# Interface edits in a minibinder against a bacterial MerR-type protein

## The target surface

The surface covered by the binder was mostly helical and mixed aromatic and aliphatic side chains with polar and charged ones. It belonged to a bacterial HTH merR-type domain-containing protein, of which the sequence used may represent a single domain.

Target sequence: MTIKEVSEKYGITQDTLRYYERVGMIPPVTRTSSGIRNYNKNDLAWVQQSINMRNFLDRFDVQEVLKNNRLTSTQIIEDVFSLL

Starting design, a minibinder of 70 residues: PSFEERIEALIERNDVSGALDLLERNPGAPNALEYFRAIAARMRSEAEAAAVLRVLKMWFQPPEERRRRQ

Predicted structure:
Amino acid sequence: MTIKEVSEKYGITQDTLRYYERVGMIPPVTRTSSGIRNYNKNDLAWVQQSINMRNFLDRFDVQEVLKNNRLTSTQIIEDVFSLL
Amino acid sequence: PSFEERIEALIERNDVSGALDLLERNPGAPNALEYFRAIAARMRSEAEAAAVLRVLKMWFQPPEERRRRQ
């Protein structure tokens, strides 16, 4: 899949896909001999994991979870790195 | 010293706050997730964990997506 097709499939921008690869949230994506990104099934699994992590972390922008005193920042961070 | 030398030194001396501050000043730094993992292994208080969480959440929200909300 091209980066454009992945962007449309997952509803995220091409810049976000490049950003995730740059910062290490997605391993280096499979490339053609000419250097063009060609996402294989493994690459797409990492894309989905990065989106899932963003959605998980967005729940903790909702301070209502923290108001219930059920979660600590320590527990959240430990959960993040267990999923990675 | 390079960014890599600076952040590795802060992590090695267990300076969680200093390492987070350096990451926050260098958005999009290559291999940032590895540095976050090393910092998380060294955090020793809920205050440090909250700081880690705050900066890590920013890194999963790319700048162009933040601009769309404004």

All structures and effects were computed, with outcomes judged from interface scores, and none was measured in an experiment. Each variant was made from the best design so far, and every edit refers to a binder residue. The starting design could not be placed on the target with confidence, so its residues had no assignable contacts.

## Binder helices 3 and 4 and their flanking loops

The first variant, Pro62Thr, replaced a rigid proline in the loop between helices 4 and 5 with a small polar residue. The proline had no known partner on the target. Predicted binding was essentially unchanged, the binder's position remained uncertain, and the edit was not kept.

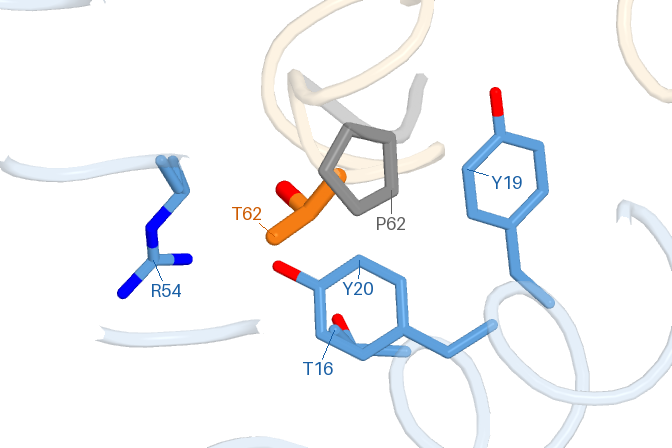
Pro62Thr is shown with target Thr16, Tyr19, Tyr20 and Arg54, with the old side chain in gray, the new one in orange and the target residues in blue. These views use one predicted model apiece and draw its polar contacts as dashes; the text goes by what most predictions agree on, which may be fewer bonds.

Ala32Ser added a hydroxyl group to a helix 3 alanine whose contacts were likewise unknown. By the score, this variant was level with the starting design. No reliable binding mode emerged, and alanine was retained.

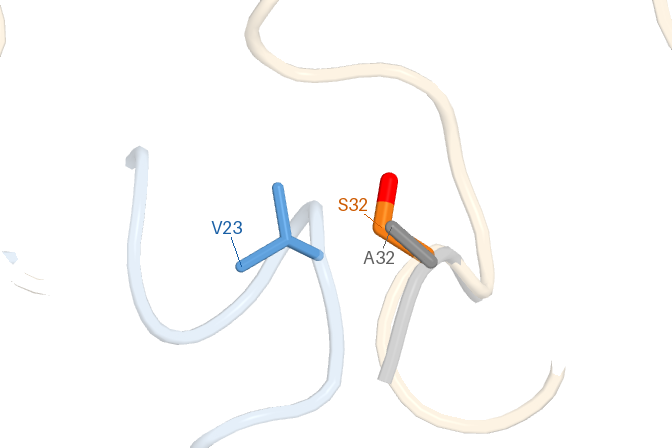
Ala32Ser is shown with target Val23.

In helix 4, Glu46His exchanged a negatively charged side chain, with no assigned partner, for an imidazole ring. The predicted effect was neutral, and glutamate stayed. With neither design reliably placed, the comparison said little about the value of a charge here.

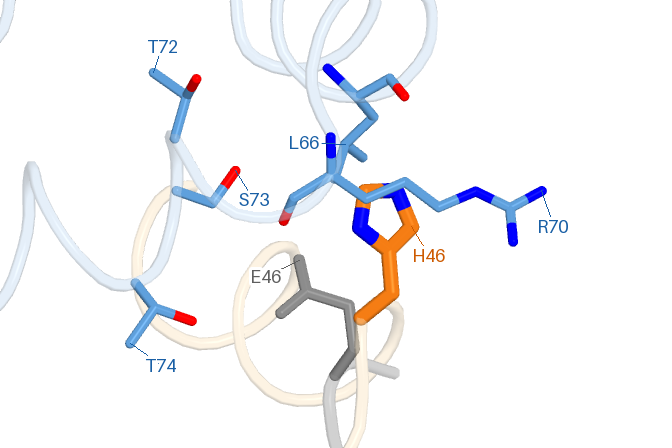
Glu46His is shown with target Leu66, Arg70, Thr72, Ser73 and Thr74.

Pro30Gln put a flexible amide side chain into the loop before helix 3, where the proline had no established contacts. The modelled interface neither improved nor deteriorated. The binder's orientation was still unresolved, and the edit was dropped.

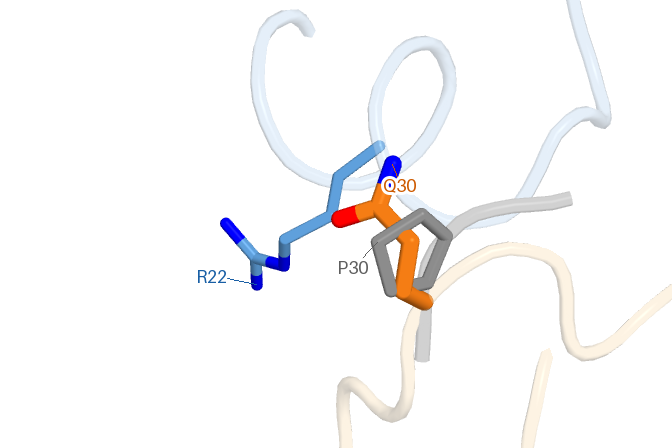
Pro30Gln is shown with target Arg22.

Phe36Tyr added a hydroxyl to an aromatic ring in helix 3 whose neighbours on the target were undetermined. The variant was predicted to bind more weakly and was discarded. No dependable contacts were available to explain the loss, although a polar group could be costly if the ring lay in nonpolar surroundings.

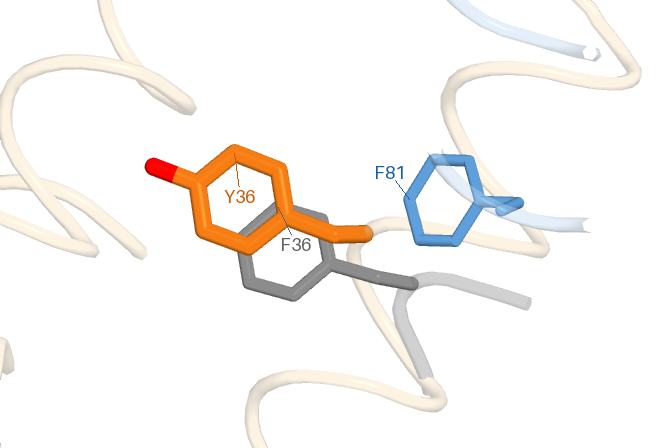
Phe36Tyr is shown with target Phe81.

Asn31Asp introduced a negative charge, with little change of shape, at a residue with no known partner in the loop before helix 3. The variant scored about the same as the starting design. It too lacked a well-defined position on the target, and asparagine was kept.

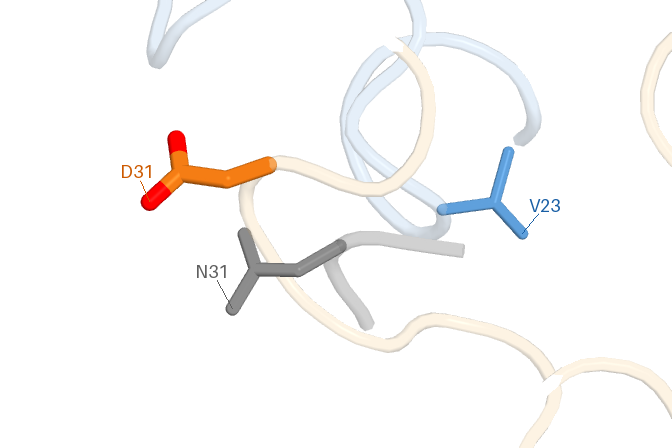
Asn31Asp is shown with target Val23.

Lys57Asn shortened a helix 4 side chain of unknown contacts and removed its positive charge. Predicted binding hardly moved, and the edit was not carried forward. The complex remained too uncertain to show what either residue did.

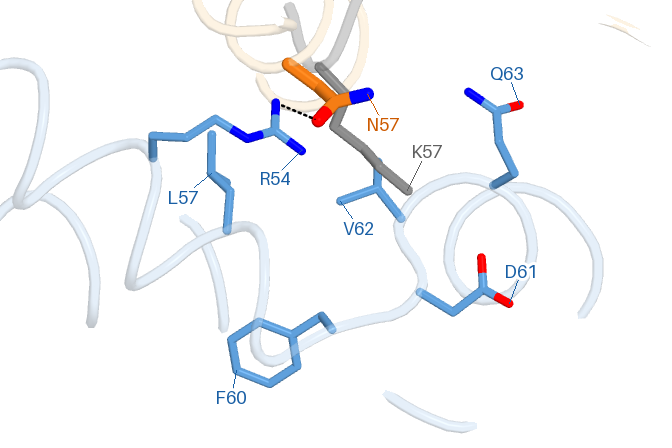
Lys57Asn is shown with target Arg54, Leu57, Phe60, Asp61, Val62 and Gln63.

Pro30Glu placed an acidic residue at the loop proline previously changed to glutamine, still without an assigned partner. The predicted effect was negligible, and proline stayed. Neither the amide nor the acid gave the binder a definite placement.

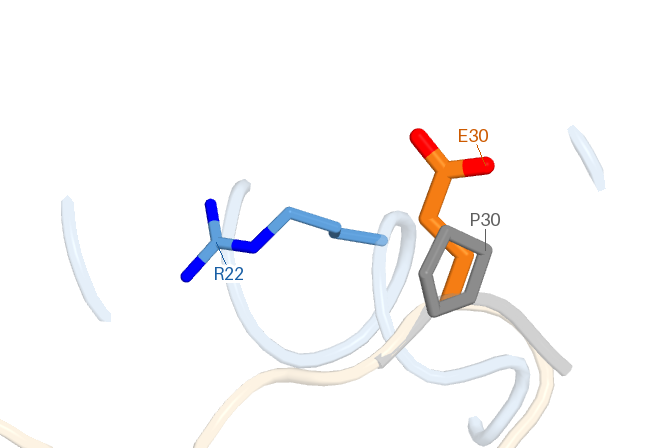
Pro30Glu is shown with target Arg22.

Leu56Tyr replaced an aliphatic residue of helix 4, for which no contacts could be specified, with a larger aromatic one. This variant was inferior by the score and was set aside. The bulk or polarity of tyrosine may have fitted poorly, but there was no trustworthy model of the complex to confirm this.

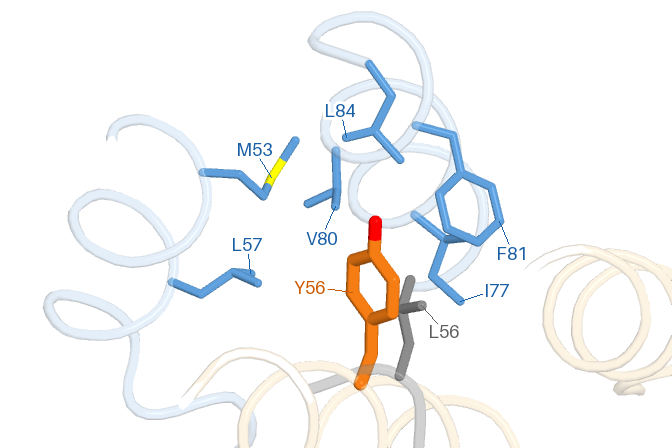
Leu56Tyr is shown with target Met53, Leu57, Ile77, Val80, Phe81 and Leu84.

Arg37Pro put a proline into helix 3 in place of an arginine with no established partner. The variant was predicted to bind about as well as the starting design and was not kept. Proline usually disturbs a helix, but with both designs poorly placed there may have been little interface to lose.

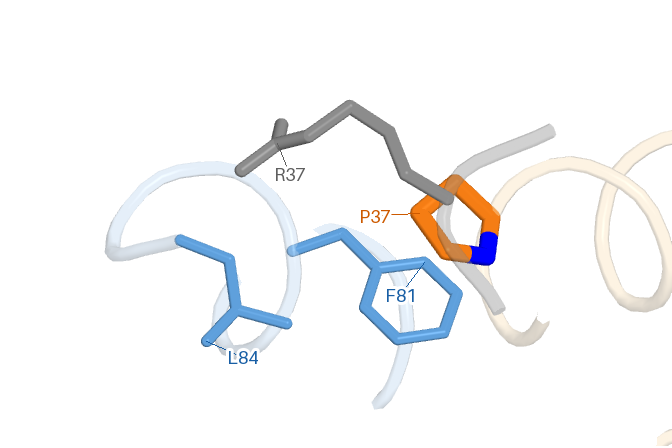
Arg37Pro is shown with target Phe81 and Leu84.

## The junction of binder helices 4 and 5, and the loop before helix 3

Pro62Ile introduced a branched hydrophobic side chain at the loop proline after helix 4, whose contacts were still undefined. The score showed no appreciable difference, and proline was retained. Like threonine before it, isoleucine left the binding mode unsettled.

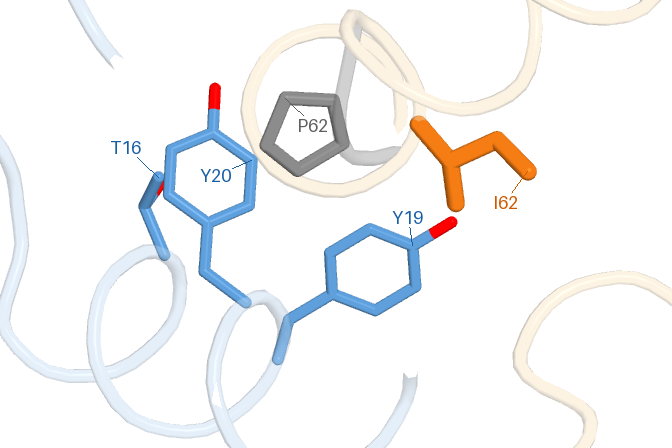
Pro62Ile is shown with target Thr16, Tyr19 and Tyr20.

Near the start of helix 5, Glu64His replaced an acidic residue that had no identified partner. The predicted effect was again neutral. No contacts could be assigned to the histidine either, and the edit was dropped.

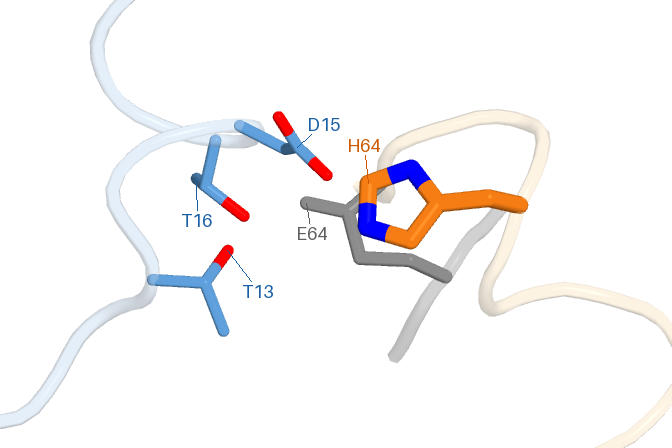
Glu64His is shown with target Thr13, Asp15 and Thr16.

Lys57Arg kept the positive charge of the helix 4 lysine, whose partners remained unknown, but spread it over a guanidinium group. Predicted binding stayed about the same, and lysine was kept. The binder still had no clear orientation, and neither removing nor reshaping this charge had made a difference.

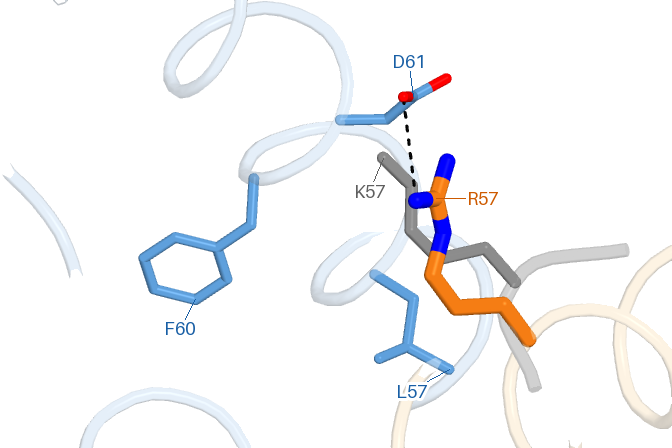
Lys57Arg is shown with target Leu57, Phe60 and Asp61.

Gln61Tyr put a phenol ring into the loop directly after helix 4, replacing a glutamine with no assignable contacts. The variant was predicted to bind much more tightly and became the best design so far. The binder now had a well-defined position, in which its Tyr61 lay against target Arg54 and Asp58 and formed a hydrogen bond to Asp58. A tyrosine can rest its flat ring along an arginine while offering its hydroxyl to a carboxylate. This combination probably suited the two charged residues, one helical turn apart, and helped to fix the binder's orientation.

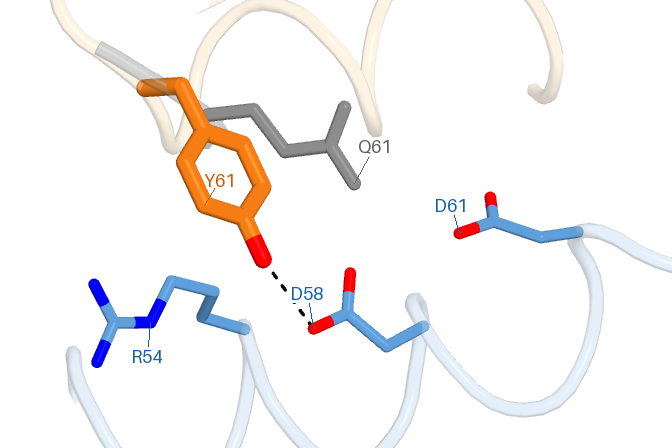
Gln61Tyr is shown with target Arg54, Asp58 and Asp61.

Gly28Asp, made in the design carrying Tyr61, added an acidic side chain to the loop before helix 3. The glycine's backbone had formed a hydrogen bond to target Arg22. The modelled interface deteriorated sharply, and the edit was rejected. The binder could no longer be placed reliably, even though an aspartate near an arginine might seem a good match. Glycine allows backbone angles and close approaches that other residues tolerate poorly, and the loop may have depended on one of these.

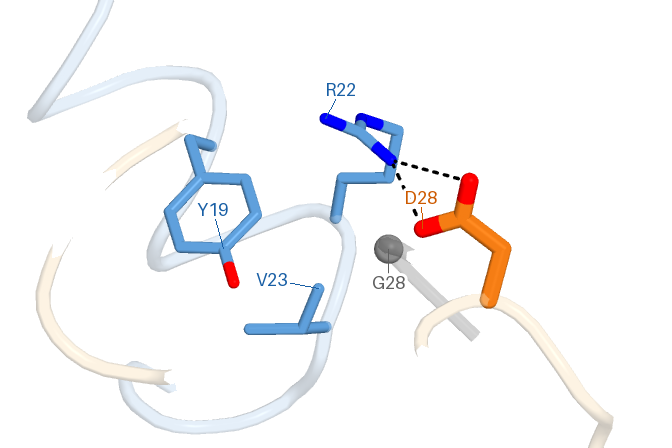
Gly28Asp is shown with target Tyr19, Arg22 and Val23.

## The end of binder helix 4, the adjoining loop and helix 3

Phe60Pro changed the last residue of helix 4. The phenylalanine had rested against target Met25, Met53, Arg54 and Leu57, with a hydrogen bond from its backbone to target Tyr20. The predicted effect was negative, and phenylalanine was retained. Proline preserved the hydrogen bond and the contacts with Met25 and Arg54, but no longer reached Met53 or Leu57.

Elsewhere, binder Ala50, Leu53 and Leu56 gained contacts with target Leu66, Val62 and Met53, respectively. Binder Gly28 lost its hydrogen bond to target Arg22, and binder Leu33 parted from target Gly24 and Phe81. The small proline ring probably left the largely hydrophobic patch underfilled, and the rearranged contacts apparently did not compensate.

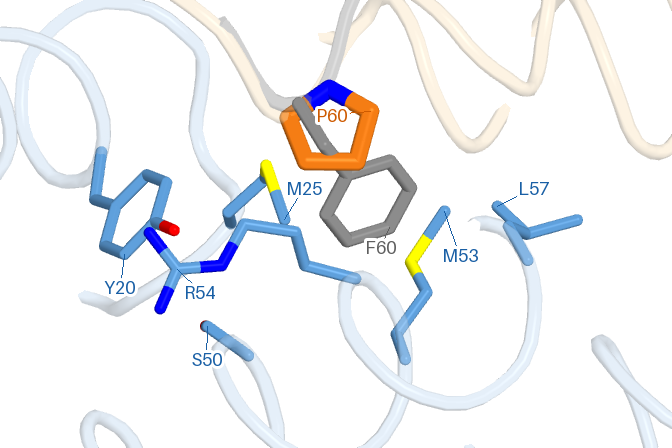
Phe60Pro is shown with target Tyr20, Met25, Ser50, Met53, Arg54 and Leu57.

Pro62Thr was then tested in the design carrying Tyr61, where the proline lay against target Thr16 and Tyr19. The variant was superior by the score and became the best design so far. Threonine touched the same target residues, while new hydrogen bonds joined the backbone of binder Tyr61 to target Tyr19, and binder Glu65 to target Thr16.

The gain was therefore probably indirect, with release of the proline constraint letting neighbouring residues settle against the target. The same edit had been neutral in the starting design, which suggested that it helped only once Tyr61 held the loop in place.

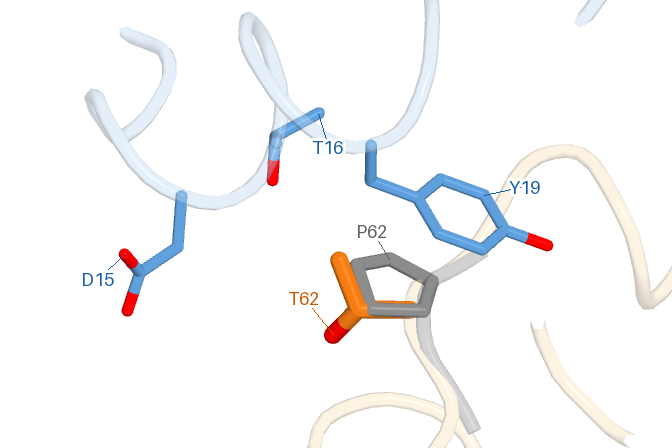
Pro62Thr is shown with target Asp15, Thr16 and Tyr19.

Phe60Leu, made in the design carrying Gln61Tyr + Pro62Thr, substituted a smaller hydrophobic residue well suited to helices. Here the phenylalanine touched target Met25, Ser50, Met53, Arg54 and Leu57, and its backbone bonded to target Tyr20. The variant was predicted to bind much more weakly and was discarded. Leucine kept the backbone hydrogen bond and reached Met53 and Leu57, but lost Met25, Ser50 and Arg54.

Binder Asn31 and Ala32 also lost their main-chain hydrogen bonds with target Arg22 and Val23, and the bond from binder Gly28 shifted to the backbone of target Arg22. Binder Leu33 and Arg37 picked up contacts with target Trp46 and Leu84, respectively. Leucine and proline each covered a different part of the patch, so the likely advantage of phenylalanine was a ring broad enough to span all of it.

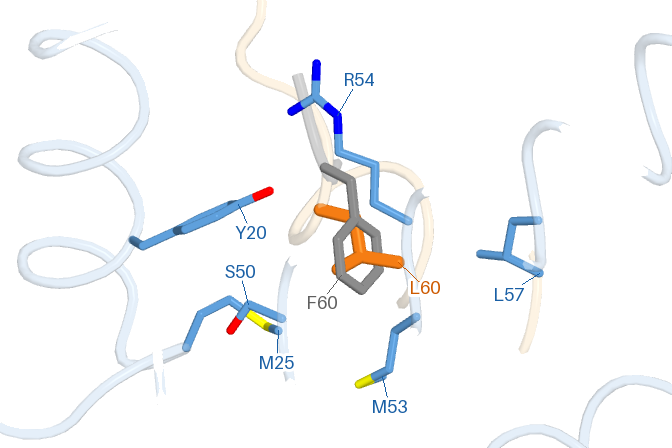
Phe60Leu is shown with target Tyr20, Met25, Ser50, Met53, Arg54 and Leu57.

Phe36Met replaced the helix 3 ring, which only grazed target Phe81, with a flexible nonpolar chain. The predicted effect was strongly negative, and the edit was not kept. Methionine made fuller contact with Phe81, so the local contacts did not explain the result. Binder Leu56 and Trp59 also gained contacts with target Val80 and Met25, respectively.

However, binder Asn31 lost its main-chain hydrogen bond with target Arg22, binder Leu33 left target Gly24, and binder Glu46 lost its bond to the backbone of target Thr74. Since tyrosine had also been unfavourable here, a rigid, wholly nonpolar ring may have supported the binder's own packing and thereby positioned other interface residues.

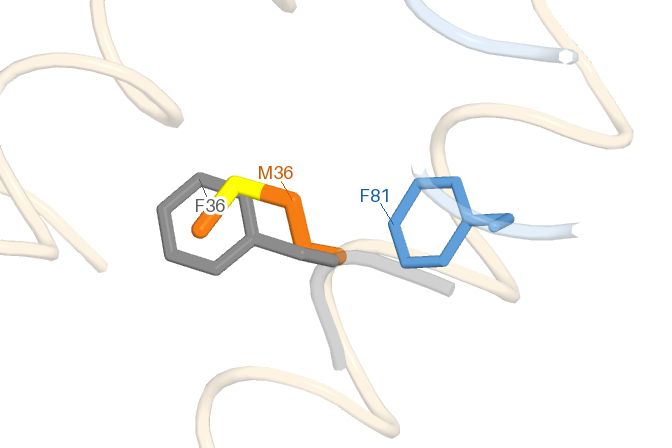
Phe36Met is shown with target Phe81.

## The whole interface

The best design overall carried Gln61Tyr + Pro62Thr. It was predicted to bind much more tightly than the starting design, and its interface was modelled with confidence.

Final design: PSFEERIEALIERNDVSGALDLLERNPGAPNALEYFRAIAARMRSEAEAAAVLRVLKMWFYTPEERRRRQ

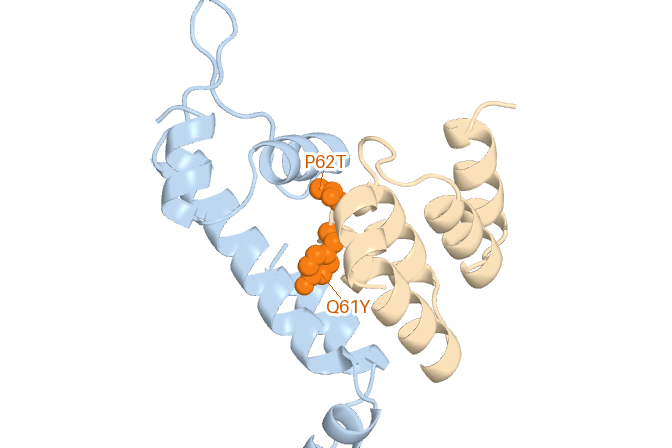
The final complex is shown with the target in pale blue, the binder in pale orange and the side chains changed by Gln61Tyr + Pro62Thr as orange spheres.

In this model, target Phe81 was surrounded by binder Leu33, Arg37, Ala40 and Leu56, and target Ile77 by binder Met43, Val52 and Leu53. Binder Glu46 formed hydrogen bonds with target Ser73 and Thr74, and binder Lys57 formed salt bridges with target Asp58 and Asp61. Target Tyr19 received hydrogen bonds from binder Arg66 and from the backbones of binder Trp59 and Tyr61. Binder positions 37, 46 and 57 were edited only before the binder had a defined placement, so their neutral results did not show that these contacts were dispensable.

The predictions favoured a binder that covers the hydrophobic surface around target Ile77 and Phe81 with mostly nonpolar side chains and meets the polar residues around it with hydrogen bonds and opposite charges. The clearest preferences lay at the end of helix 4 and in the following loop. Binder position 60 favoured phenylalanine, spanning target Met25, Met53, Arg54 and Leu57. Position 61 favoured tyrosine, which offered a ring and a hydrogen bond to target Arg54 and Asp58. With that tyrosine present, position 62 favoured threonine over proline beside target Thr16 and Tyr19.

The predictions also favoured keeping binder Gly28, the backbone hydrogen bonds to target Arg22 and Val23, and binder Phe36 despite its slight contact with the target. They argued against proline or leucine at binder position 60, aspartate at 28, tyrosine or methionine at 36 and, on evidence from the starting design alone, tyrosine at 56.